# Designing an antibody Fv against a heavy metal-responsive transcriptional regulator

Our target is a heavy metal-responsive transcriptional regulator from Gammaproteobacteria.

Here is its sequence: MEAPDTLTVKTLSIGDASTITGLSIDTLRYYERIGLVPGVSRNAGGQRRFSTGDIARLRFIRRAQAMDFSLDEIGQLLTLREQTGDVRADVRALTERKLAAIEARIEQLSALRDELAQLVLACRSSERDCPIIGRMNDDCCGHKAEGEHA

And here is our starting Fv, its heavy chain (HC) and light chain (LC) each numbered sequentially: VH: EVQLVESGGGLVQPGRSLRLSCTASGFTNSHDSVSWVRQAPGKGLEWVAEILMNPILPHTEYAESVKGRFTISRDDSKSIVYLQMNSLRTEDTALYYCTRTTTTYDPETDLYYYGMDVWGKGTTVTVSS VL: DIQMTQSPSSVSASVGDRVTITCRASQSISTKLNWYQQKPGKAPKLLIYAASKLHSGVPSRFSGSGSGTDFTLTISSLQPEDFASYFCQQEYSDTPTFGGGTKVEME

The two are predicted to dock like this:
């Protein structure tokens, strides 16, 4: 009976998992350490072996990070996903708070984009001096000296 | 502020058991861990065991010298980390420290660093016939 | 386990001296090396993490360097409070290990 191939869970090295997920090896170790990817198996030599379930979990983590969830929030989402009861209200509440934060950040970035666009236009129309530096030093044209925040 | 206070040390005979306690207060980072580090009289430092303080995922690790004999655990309701030491040997004689390991991320190198930046005063374990 | 070899085991020095302590790992550990100071009868204190980064509150006379297998702790001008034992520690593996220590003593 060829048992090793039929009973061996198809697994990836940490290097292969790093390549597939786009996460650095050190980030994968950190995620295991803080428990975002629990139960990663080890071979006889002590090397990590990532299952297809581990890879799927890593992709979920990465997608949630792209939505600006923190690692603590992602831990909460992963915990809720593994519960057998109805968690819809809890997931919705967490997601609604994240949506509101993202909408506020879009407004901030839009304001910054508009200010930078005006400074670039002013700099291009100046033959001698660029007002971008003056704005940062002295808030050009009588304004208070303040920096623009990103 | 993080504070760590060890207790439970004493004199025991080889083959017996002892449980150390570390009262751990002031943790604000869920990704920190608590370790036990021991120091035999006049000797250097030896890391013994570690437990993550994240209540979702309490991962543990052990030094090879104690694996199978020692168990690290915690009681979050009392903010205590335990080290259960079974089958004690004379070479386990040491001052046992409880430490906090904190994590620092460097975004320029994408590396995580771990340092034991808070230490208790230690509790003495003597294993002798 | 990764073996950490520290040298010298002791050094006699005077206030104002430059002191250099080395630490060698049995395999590459990147920059994942910490240095600790331990005064007699006291718990260790973290001095340096990431091979070269000073922990909060550590005087600038302490510096660390190295990567891979070879690391150095330097005290540029020894002060009376620096007479202590110093330990390196790798945190690269899941099972951190310490060097044997270096005792810096007053001449």
């Amino acid at each position: 009976m060829e048992a090793p191939d039929t009973l061996t869970v198809k697994t990836l090295s940490i290097g292969d998992a790093s390549t597939i997920t786009g996460l650095s090896i050190d980030t994968l170790r950190y995620y295991e350490r803080i428990g975002l990817v629990p139960g990663v198996s080890r071979n006889a030599g002590g090397q990590r072996r990532f299952s297809t379930g581990d890879i799927a979990r890593l992709r979920f983590i990465r997608r949630a990070q792209a939505m600006d969830f923190s690692l603590d929030e992602i831990g909460q989402l992963l915990t809720l996903r593994e519960q057998t009861g109805d968690v819809r209200a809890d997931v919705r509440a967490l997601t609604e708070r994240k949506l509101a934060a993202i909408e506020a950040r879009i407004e901030q970035l839009s304001a910054l984009r508009d200010e930078l666009a005006q400074l670039v236009l002013a700099c291009r129309s100046s033959e001698r001096d660029c007002p971008i530096i003056g704005r940062m030093n002295d808030d050009c044209c009588g304004h208070k000296a303040e920096g623009e925040h990103a | 502020e993080v504070q760590l206070v060890e207790s439970g040390g004493g004199l025991v005979q080889p083959g017996r058991s002892l449980r150390l306690s570390c009262t751990a207060s002031g943790f604000t980072n869920s990704h920190d861990s608590v370790s036990w580090v021991r120091q035999a009289p006049g000797k250097g430092l030896e890391w013994v065991a570690e437990i993550l303080m994240n209540p979702i995922l309490p991962h543990t690790e052990y030094a090879e010298s104690v694996k199978g004999r020692f168990t690290i655990s915690r009681d979050d309701s009392k903010s205590i980390v335990y080290l259960q030491m079974n089958s004690l040997r004379t070479e386990d004689t040491a001052l046992y420290y409880c430490t906090r390991t904190t994590t620092t991320y460097d975004p320029e190198t994408d590396l995580y660093y771990y340092g034991m930046d808070v230490w208790g005063k230690g509790t003495t374990v003597t294993v002798s016939s | 386990d990764i073996q950490m070899t520290q040298s010298p085991s002791s050094v006699s020095a005077s206030v104002g001296d430059r002191v250099t302590i080395t630490c060698r790992a049995s395999q590459s550990i990147s920059t994942k090396l910490n240095w600790y100071q331990q005064k007699p009868g006291k718990a260790p204190k973290l001095l340096i993490y990431a091979a070269s980064k000073l922990h909060s509150g550590v005087p600038s006379r302490f510096s660390g360097s190295g990567s891979g297998t070879d690391f150095t702790l330097t005290i540029s001008s020894l002060q009376p409070e620096d007479f202590a034992s110093y330990f390196c520690q790798q945190e690269y593996s899941d099972t951190p290990t310490f060097g044997g220590g270096t005792k810096v003593e007053m001449e």

Every structure and every change in binding that follows is a computed prediction, unconfirmed by measurement.

## LC Y92G

We begin in CDR-L3 with LC Y92G, and predicted affinity stays about the same. The tyrosine rests against target R29, whereas glycine hydrogen-bonds to that arginine through its backbone. Perhaps one contact makes up for the other. The starting design remains our incumbent, the best so far and the basis for the next variant.

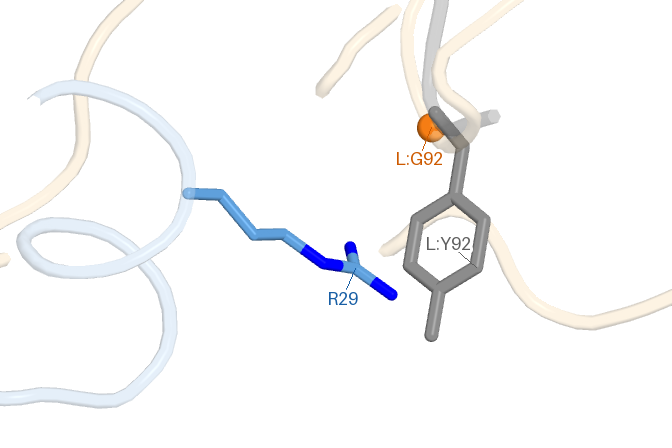
LC Y92G beside target R29, with the old side chain in gray, the new residue in orange and the target in blue. Dashes in these pictures mark polar contacts in a single prediction; the discussion ignores those that don't recur across predictions.

## HC L52I

With HC L52I, in CDR-H2, predicted affinity increases. Leucine lies against R33 and I34 on a target helix, and isoleucine keeps only the I34 contact. Its different branching may fit that hydrophobic side chain better, though the contacts alone don't explain the gain. This variant becomes the incumbent.

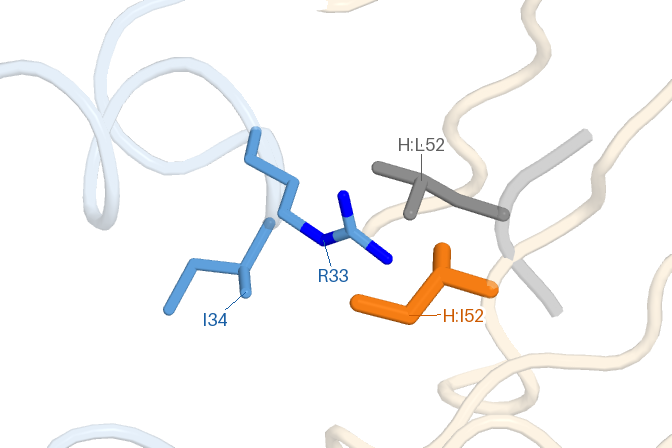
HC L52I with target R33 and I34.

## HC Y112H

Moving to CDR-H3, HC Y112H leaves predicted affinity essentially unchanged. The tyrosine lies across target D26, T27 and Y30, with a backbone hydrogen bond to D26. Histidine keeps that bond and the Y30 contact, and trades the other packing for a side-chain hydrogen bond to D26. Nearby, HC D110 loses its bond to target S24. Gains and losses may cancel, and the incumbent stays.

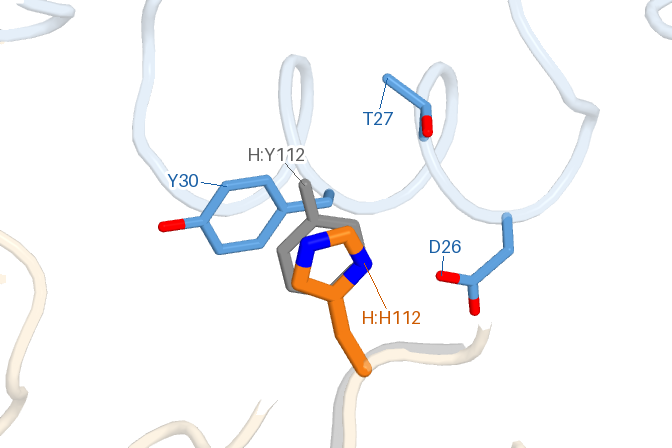
HC Y112H with target D26, T27 and Y30.

## LC D94S

Back in CDR-L3, LC D94S lowers predicted affinity. The aspartate forms salt bridges with R42 and R48 on the target's strands, while serine only grazes R42. The aspartate also sits near the like-charged target E32, but its attraction to the arginines apparently outweighs that repulsion. We keep the aspartate.

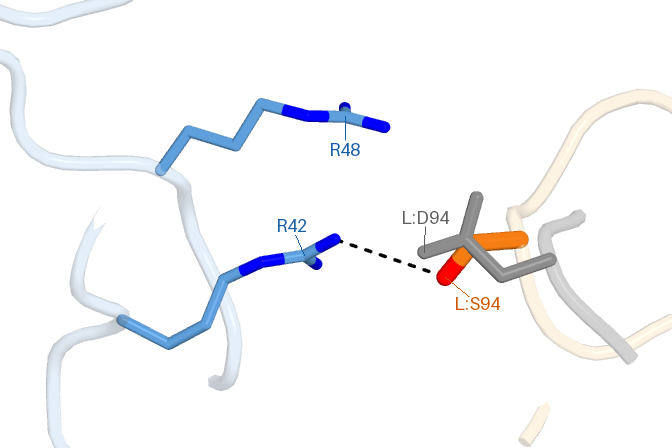
LC D94S with target R42 and R48.

## HC P58Y

Now take HC P58Y, in CDR-H2: predicted affinity is higher. The proline has no lasting contact with the target, and tyrosine merely brushes target G35, so look at what happens elsewhere. HC H59 now settles against target E32 and hydrogen-bonds to its backbone, and the backbone of LC Y92 bonds to target R29. Removing proline's constraint may let the loop seat itself better. Our new incumbent carries HC L52I + HC P58Y.

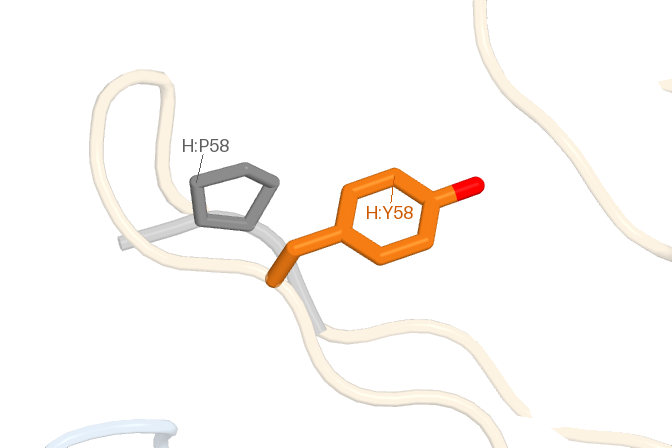
HC P58Y, with no target residue near enough to be drawn.

## HC H31L + HC D110L

For HC H31L + HC D110L, predicted affinity decreases. In CDR-H1, a histidine that skims target Y30 becomes a leucine nestled against target I34 and L71. In CDR-H3, the aspartate's hydrogen bond to target S24 gives way to a faint contact with target D26. Elsewhere, HC N54 gains a hydrogen bond to target D72, and LC Y92 loses its bond to target R29. The added hydrophobic contact seems not to repay the losses, but we can't blame either replacement alone. Neither is kept.

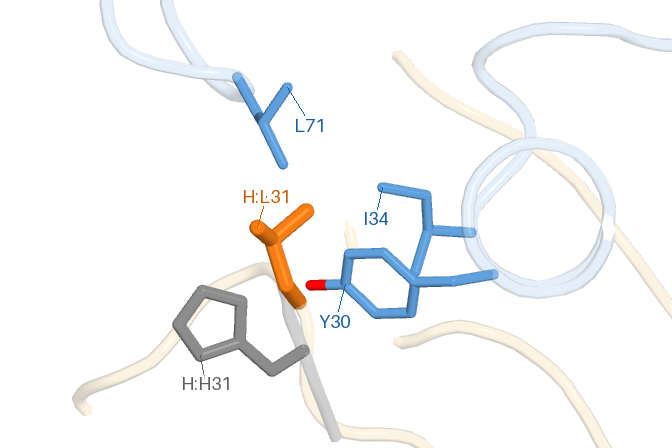
HC H31L with target Y30, I34 and L71.

## HC I52L + HC Y112H

Predicted affinity increases with HC I52L + HC Y112H. The restored leucine contacts target I34, just as isoleucine does. Histidine again gives up packing against target D26 and T27 for a side-chain hydrogen bond to D26, keeping the backbone bond and the Y30 contact. HC I56 leaves target T79, and HC D110 loses its bond to target S24.

Notice that the earlier single variants favor isoleucine and are indifferent to histidine. The effects may depend on each other or on HC Y58, which is now present. The pair goes forward together in the new incumbent.

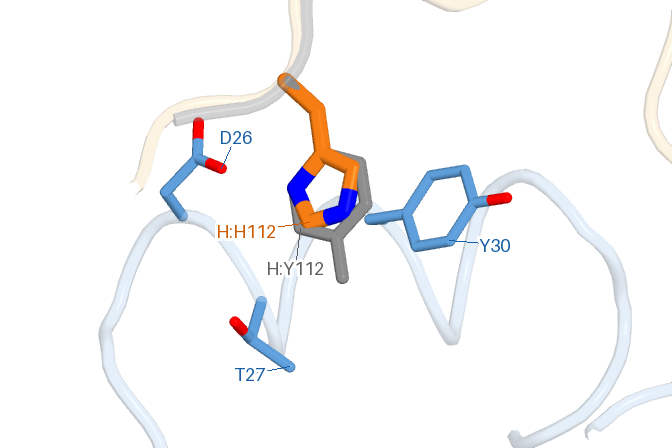
HC Y112H beside target D26, T27 and Y30.

## HC I56S + LC D94Q

The variant HC I56S + LC D94Q has lower predicted affinity. In CDR-H2, isoleucine leans on target Q76, while serine hardly reaches target T79. The glutamine hydrogen-bonds to target E32 and R42, but the aspartate's salt bridges to R42 and R48 are gone, as is the one from framework residue HC E61 to R42. Lost charge pairing would fit what we saw with LC D94S, although lost packing may contribute. The incumbent holds.

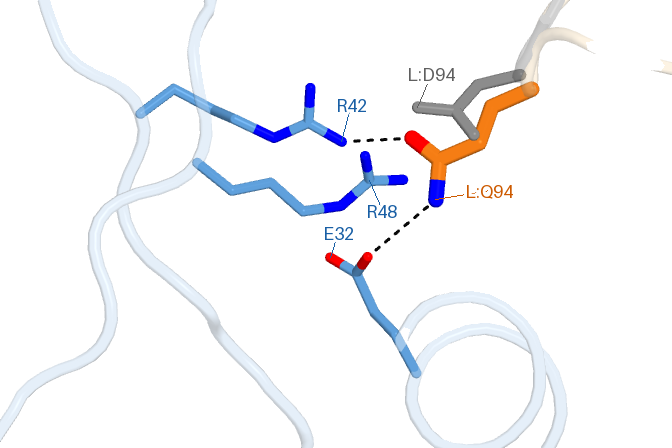
LC D94Q with target E32, R42 and R48.

## HC L52Q

When we try HC L52Q, predicted affinity decreases. Glutamine meets target I34 as leucine does, and new contacts even appear, from HC I56 to target T79 and from HC L57 to target I34. So the contacts don't account for the drop. One plausible cost is holding a polar amide against a hydrophobic side chain. Leucine stays.

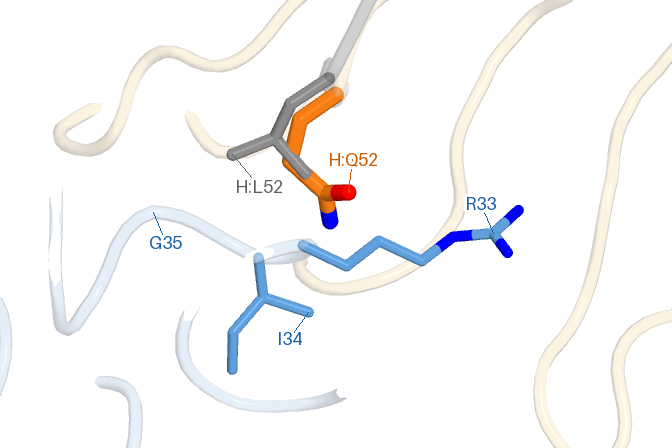
HC L52Q with target R33, I34 and G35.

## HC Y114H

HC Y114H, in CDR-H3, makes no real difference to predicted affinity. Both rings sit against target Y30 and R33, and HC H112 picks up a contact with target T27. The smaller ring seems to do much the same job, and the incumbent is unchanged.

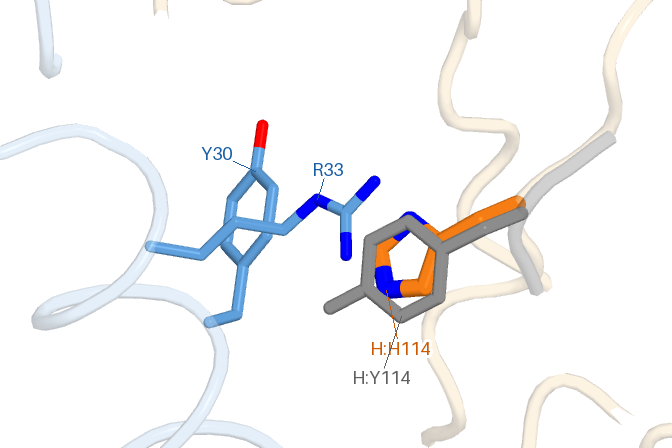
HC Y114H with target Y30 and R33.

## HC S33G + HC L57R

Predicted affinity is lower for HC S33G + HC L57R. In CDR-H1, serine and glycine alike make only glancing contact with target R33. In CDR-H2, leucine covers target G35, whereas arginine lies against target P38. The whole binder shifts: HC L52 moves from target I34 to R33, HC S30 loses its hydrogen bond to target D72, and HC I56 leaves target Q76. The long, charged arginine or the flexible glycine could be responsible, and we take neither forward.

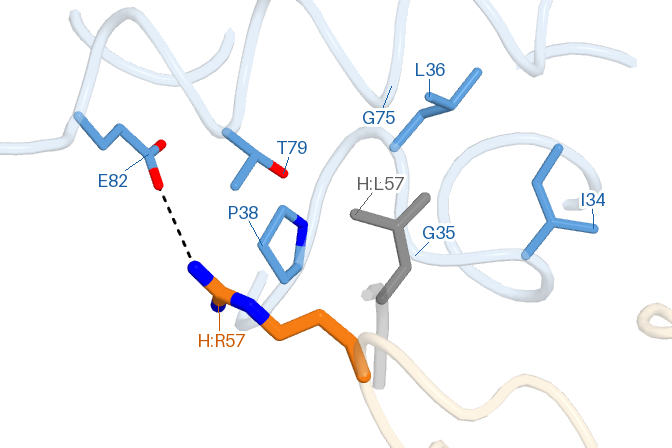
HC L57R among target residues including I34, G35, L36 and P38.

## HC L111E + HC H112F

With the CDR-H3 pair HC L111E + HC H112F, predicted affinity decreases. Leucine presses against target D26, but glutamate scarcely meets it, possibly because the like charges repel. Phenylalanine keeps the backbone bond to D26 and spreads over target D26, T27 and Y30, yet cannot make histidine's side-chain bond. HC I56 regains target T79, and HC D110 its bond to target S24. Either replacement could be the costly one, and the incumbent remains.

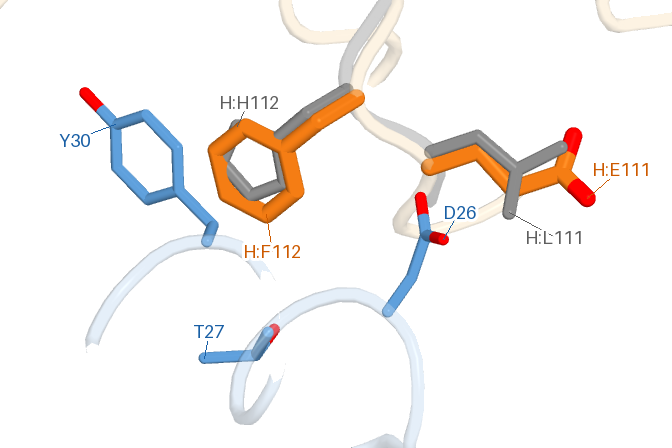
HC L111E + HC H112F with target D26, T27 and Y30.

## HC T103R

Also in CDR-H3, HC T103R gives far lower predicted affinity. Threonine sits against target Y30, and arginine keeps that contact while adding a hydrogen bond to it. But look at the neighbors: HC Y114 loses touch with Y30, and HC H112 exchanges its side-chain bond to target D26 for simple packing. The bulky arginine probably crowds a closely fitted site. We keep threonine.

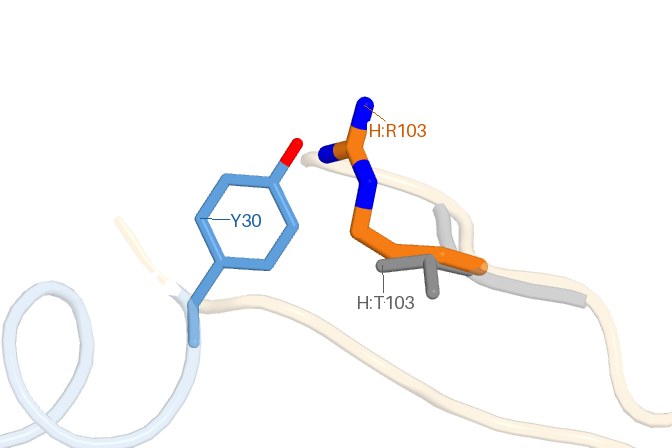
HC T103R with target Y30.

## HC Y114S

Predicted affinity holds roughly level with HC Y114S. The ring's packing against target Y30 and R33 gives way to a hydrogen bond from serine to R33. HC E50 loses its salt bridge to that arginine, while HC H112 gains contact with target T27. The new contacts may compensate, or the old ones may contribute little. The incumbent stands.

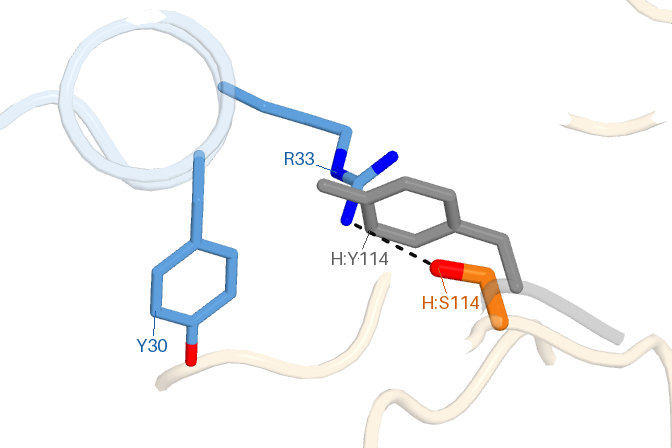
HC Y114S with target Y30 and R33.

## HC D110N

After HC D110N, predicted affinity is about where it was. In this incumbent the aspartate only skirts target S24 and D26, and asparagine stays marginally in touch with D26. With so little contact, the charge seems to matter little here. The replacement is not adopted.

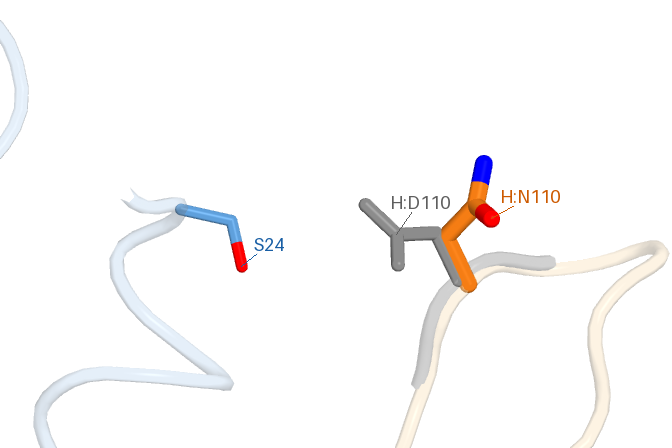
HC D110N with target S24.

## HC Y114L

HC Y114L roughly matches the incumbent in predicted affinity. Leucine keeps the tyrosine's contact with target R33 and gives up target Y30. Together with histidine and serine, it suggests that this position doesn't need an aromatic ring. With nothing gained, tyrosine stays.

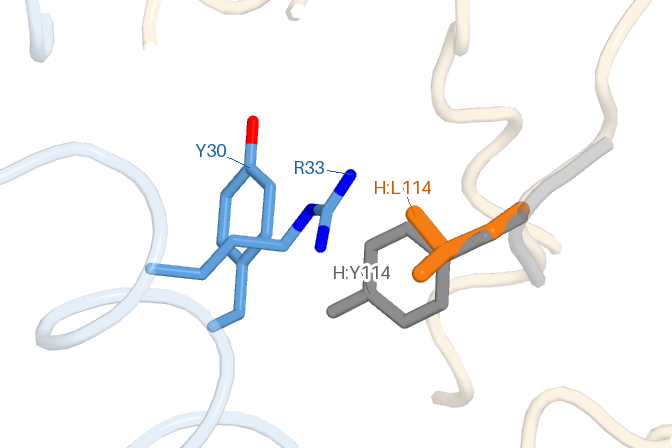
HC Y114L with target Y30 and R33.

## HC L111N + HC H112A

With HC L111N + HC H112A, predicted affinity decreases sharply. Asparagine retains only a trace of leucine's contact with target D26. Alanine preserves the backbone bond to D26 and still meets target Y30, but the side-chain bond is gone. HC D110 gains a hydrogen bond to target T27. A looser hold on D26 is the likely cost, though we can't divide it between the replacements. Both are set aside.

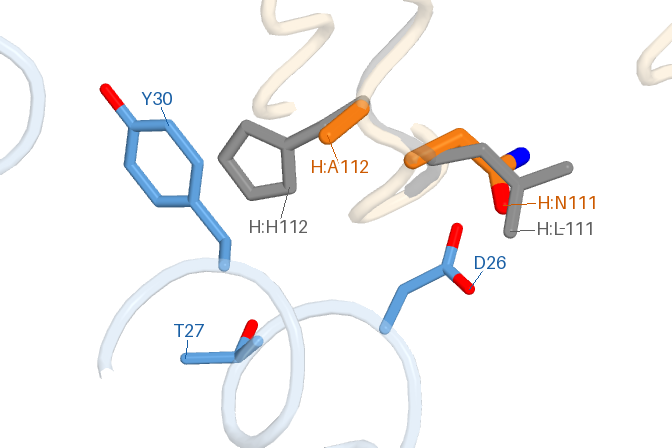
HC L111N + HC H112A with target D26, T27 and Y30.

## HC P58Y + HC Y112H and what this target wants

The best design overall carries HC P58Y + HC Y112H, with HC position 52 back at its original leucine. Its predicted affinity is far higher than the starting design's, and its interface is modelled with moderate confidence.

Here is its sequence: VH: EVQLVESGGGLVQPGRSLRLSCTASGFTNSHDSVSWVRQAPGKGLEWVAEILMNPILYHTEYAESVKGRFTISRDDSKSIVYLQMNSLRTEDTALYYCTRTTTTYDPETDLHYYGMDVWGKGTTVTVSS VL: DIQMTQSPSSVSASVGDRVTITCRASQSISTKLNWYQQKPGKAPKLLIYAASKLHSGVPSRFSGSGSGTDFTLTISSLQPEDFASYFCQQEYSDTPTFGGGTKVEME

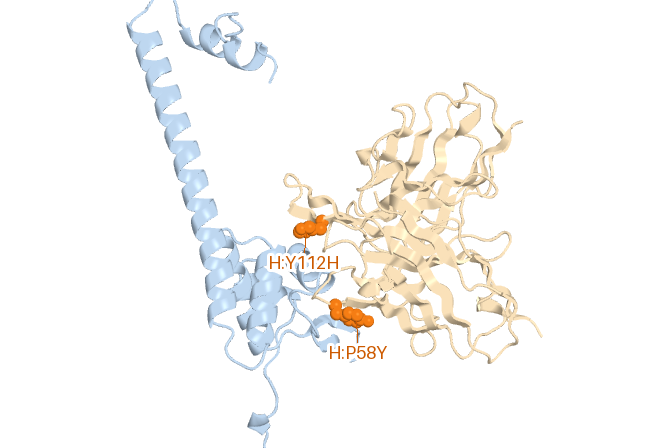
The whole final complex, with the target in pale blue, the binder in pale orange and the side chains of HC Y58 and HC H112 as orange spheres.

So what do the predictions favor? Around target D26 and Y30, they favor a closely fitted CDR-H3: compact HC T103, hydrophobic HC L111, and HC H112 bonding to D26 through both backbone and side chain. The preferences at HC 111 and 112 rest on paired replacements, so treat them cautiously. LC K32, which is never varied, adds a salt bridge to D26.

Facing target R42 and R48, they favor a negative charge at LC 94, with HC E61 also pairing with R42. Along target E32 to G35, they favor an aliphatic side chain at HC 52 and tyrosine over proline at HC 58, perhaps because HC H59 can then engage. HC I56 and HC L57 supply further packing, while HC S30 and HC H31 hydrogen-bond to target D72.

There is latitude at HC 114, and room for glycine at LC 92 or asparagine at HC 110. The predictions argue against arginine at HC 103, glutamine at HC 52, a neutral residue at LC 94, and stripping the side-chain contacts to target D26 from HC 111 and 112 together. On this target, they favor weighing any new contact against what the neighboring residues lose.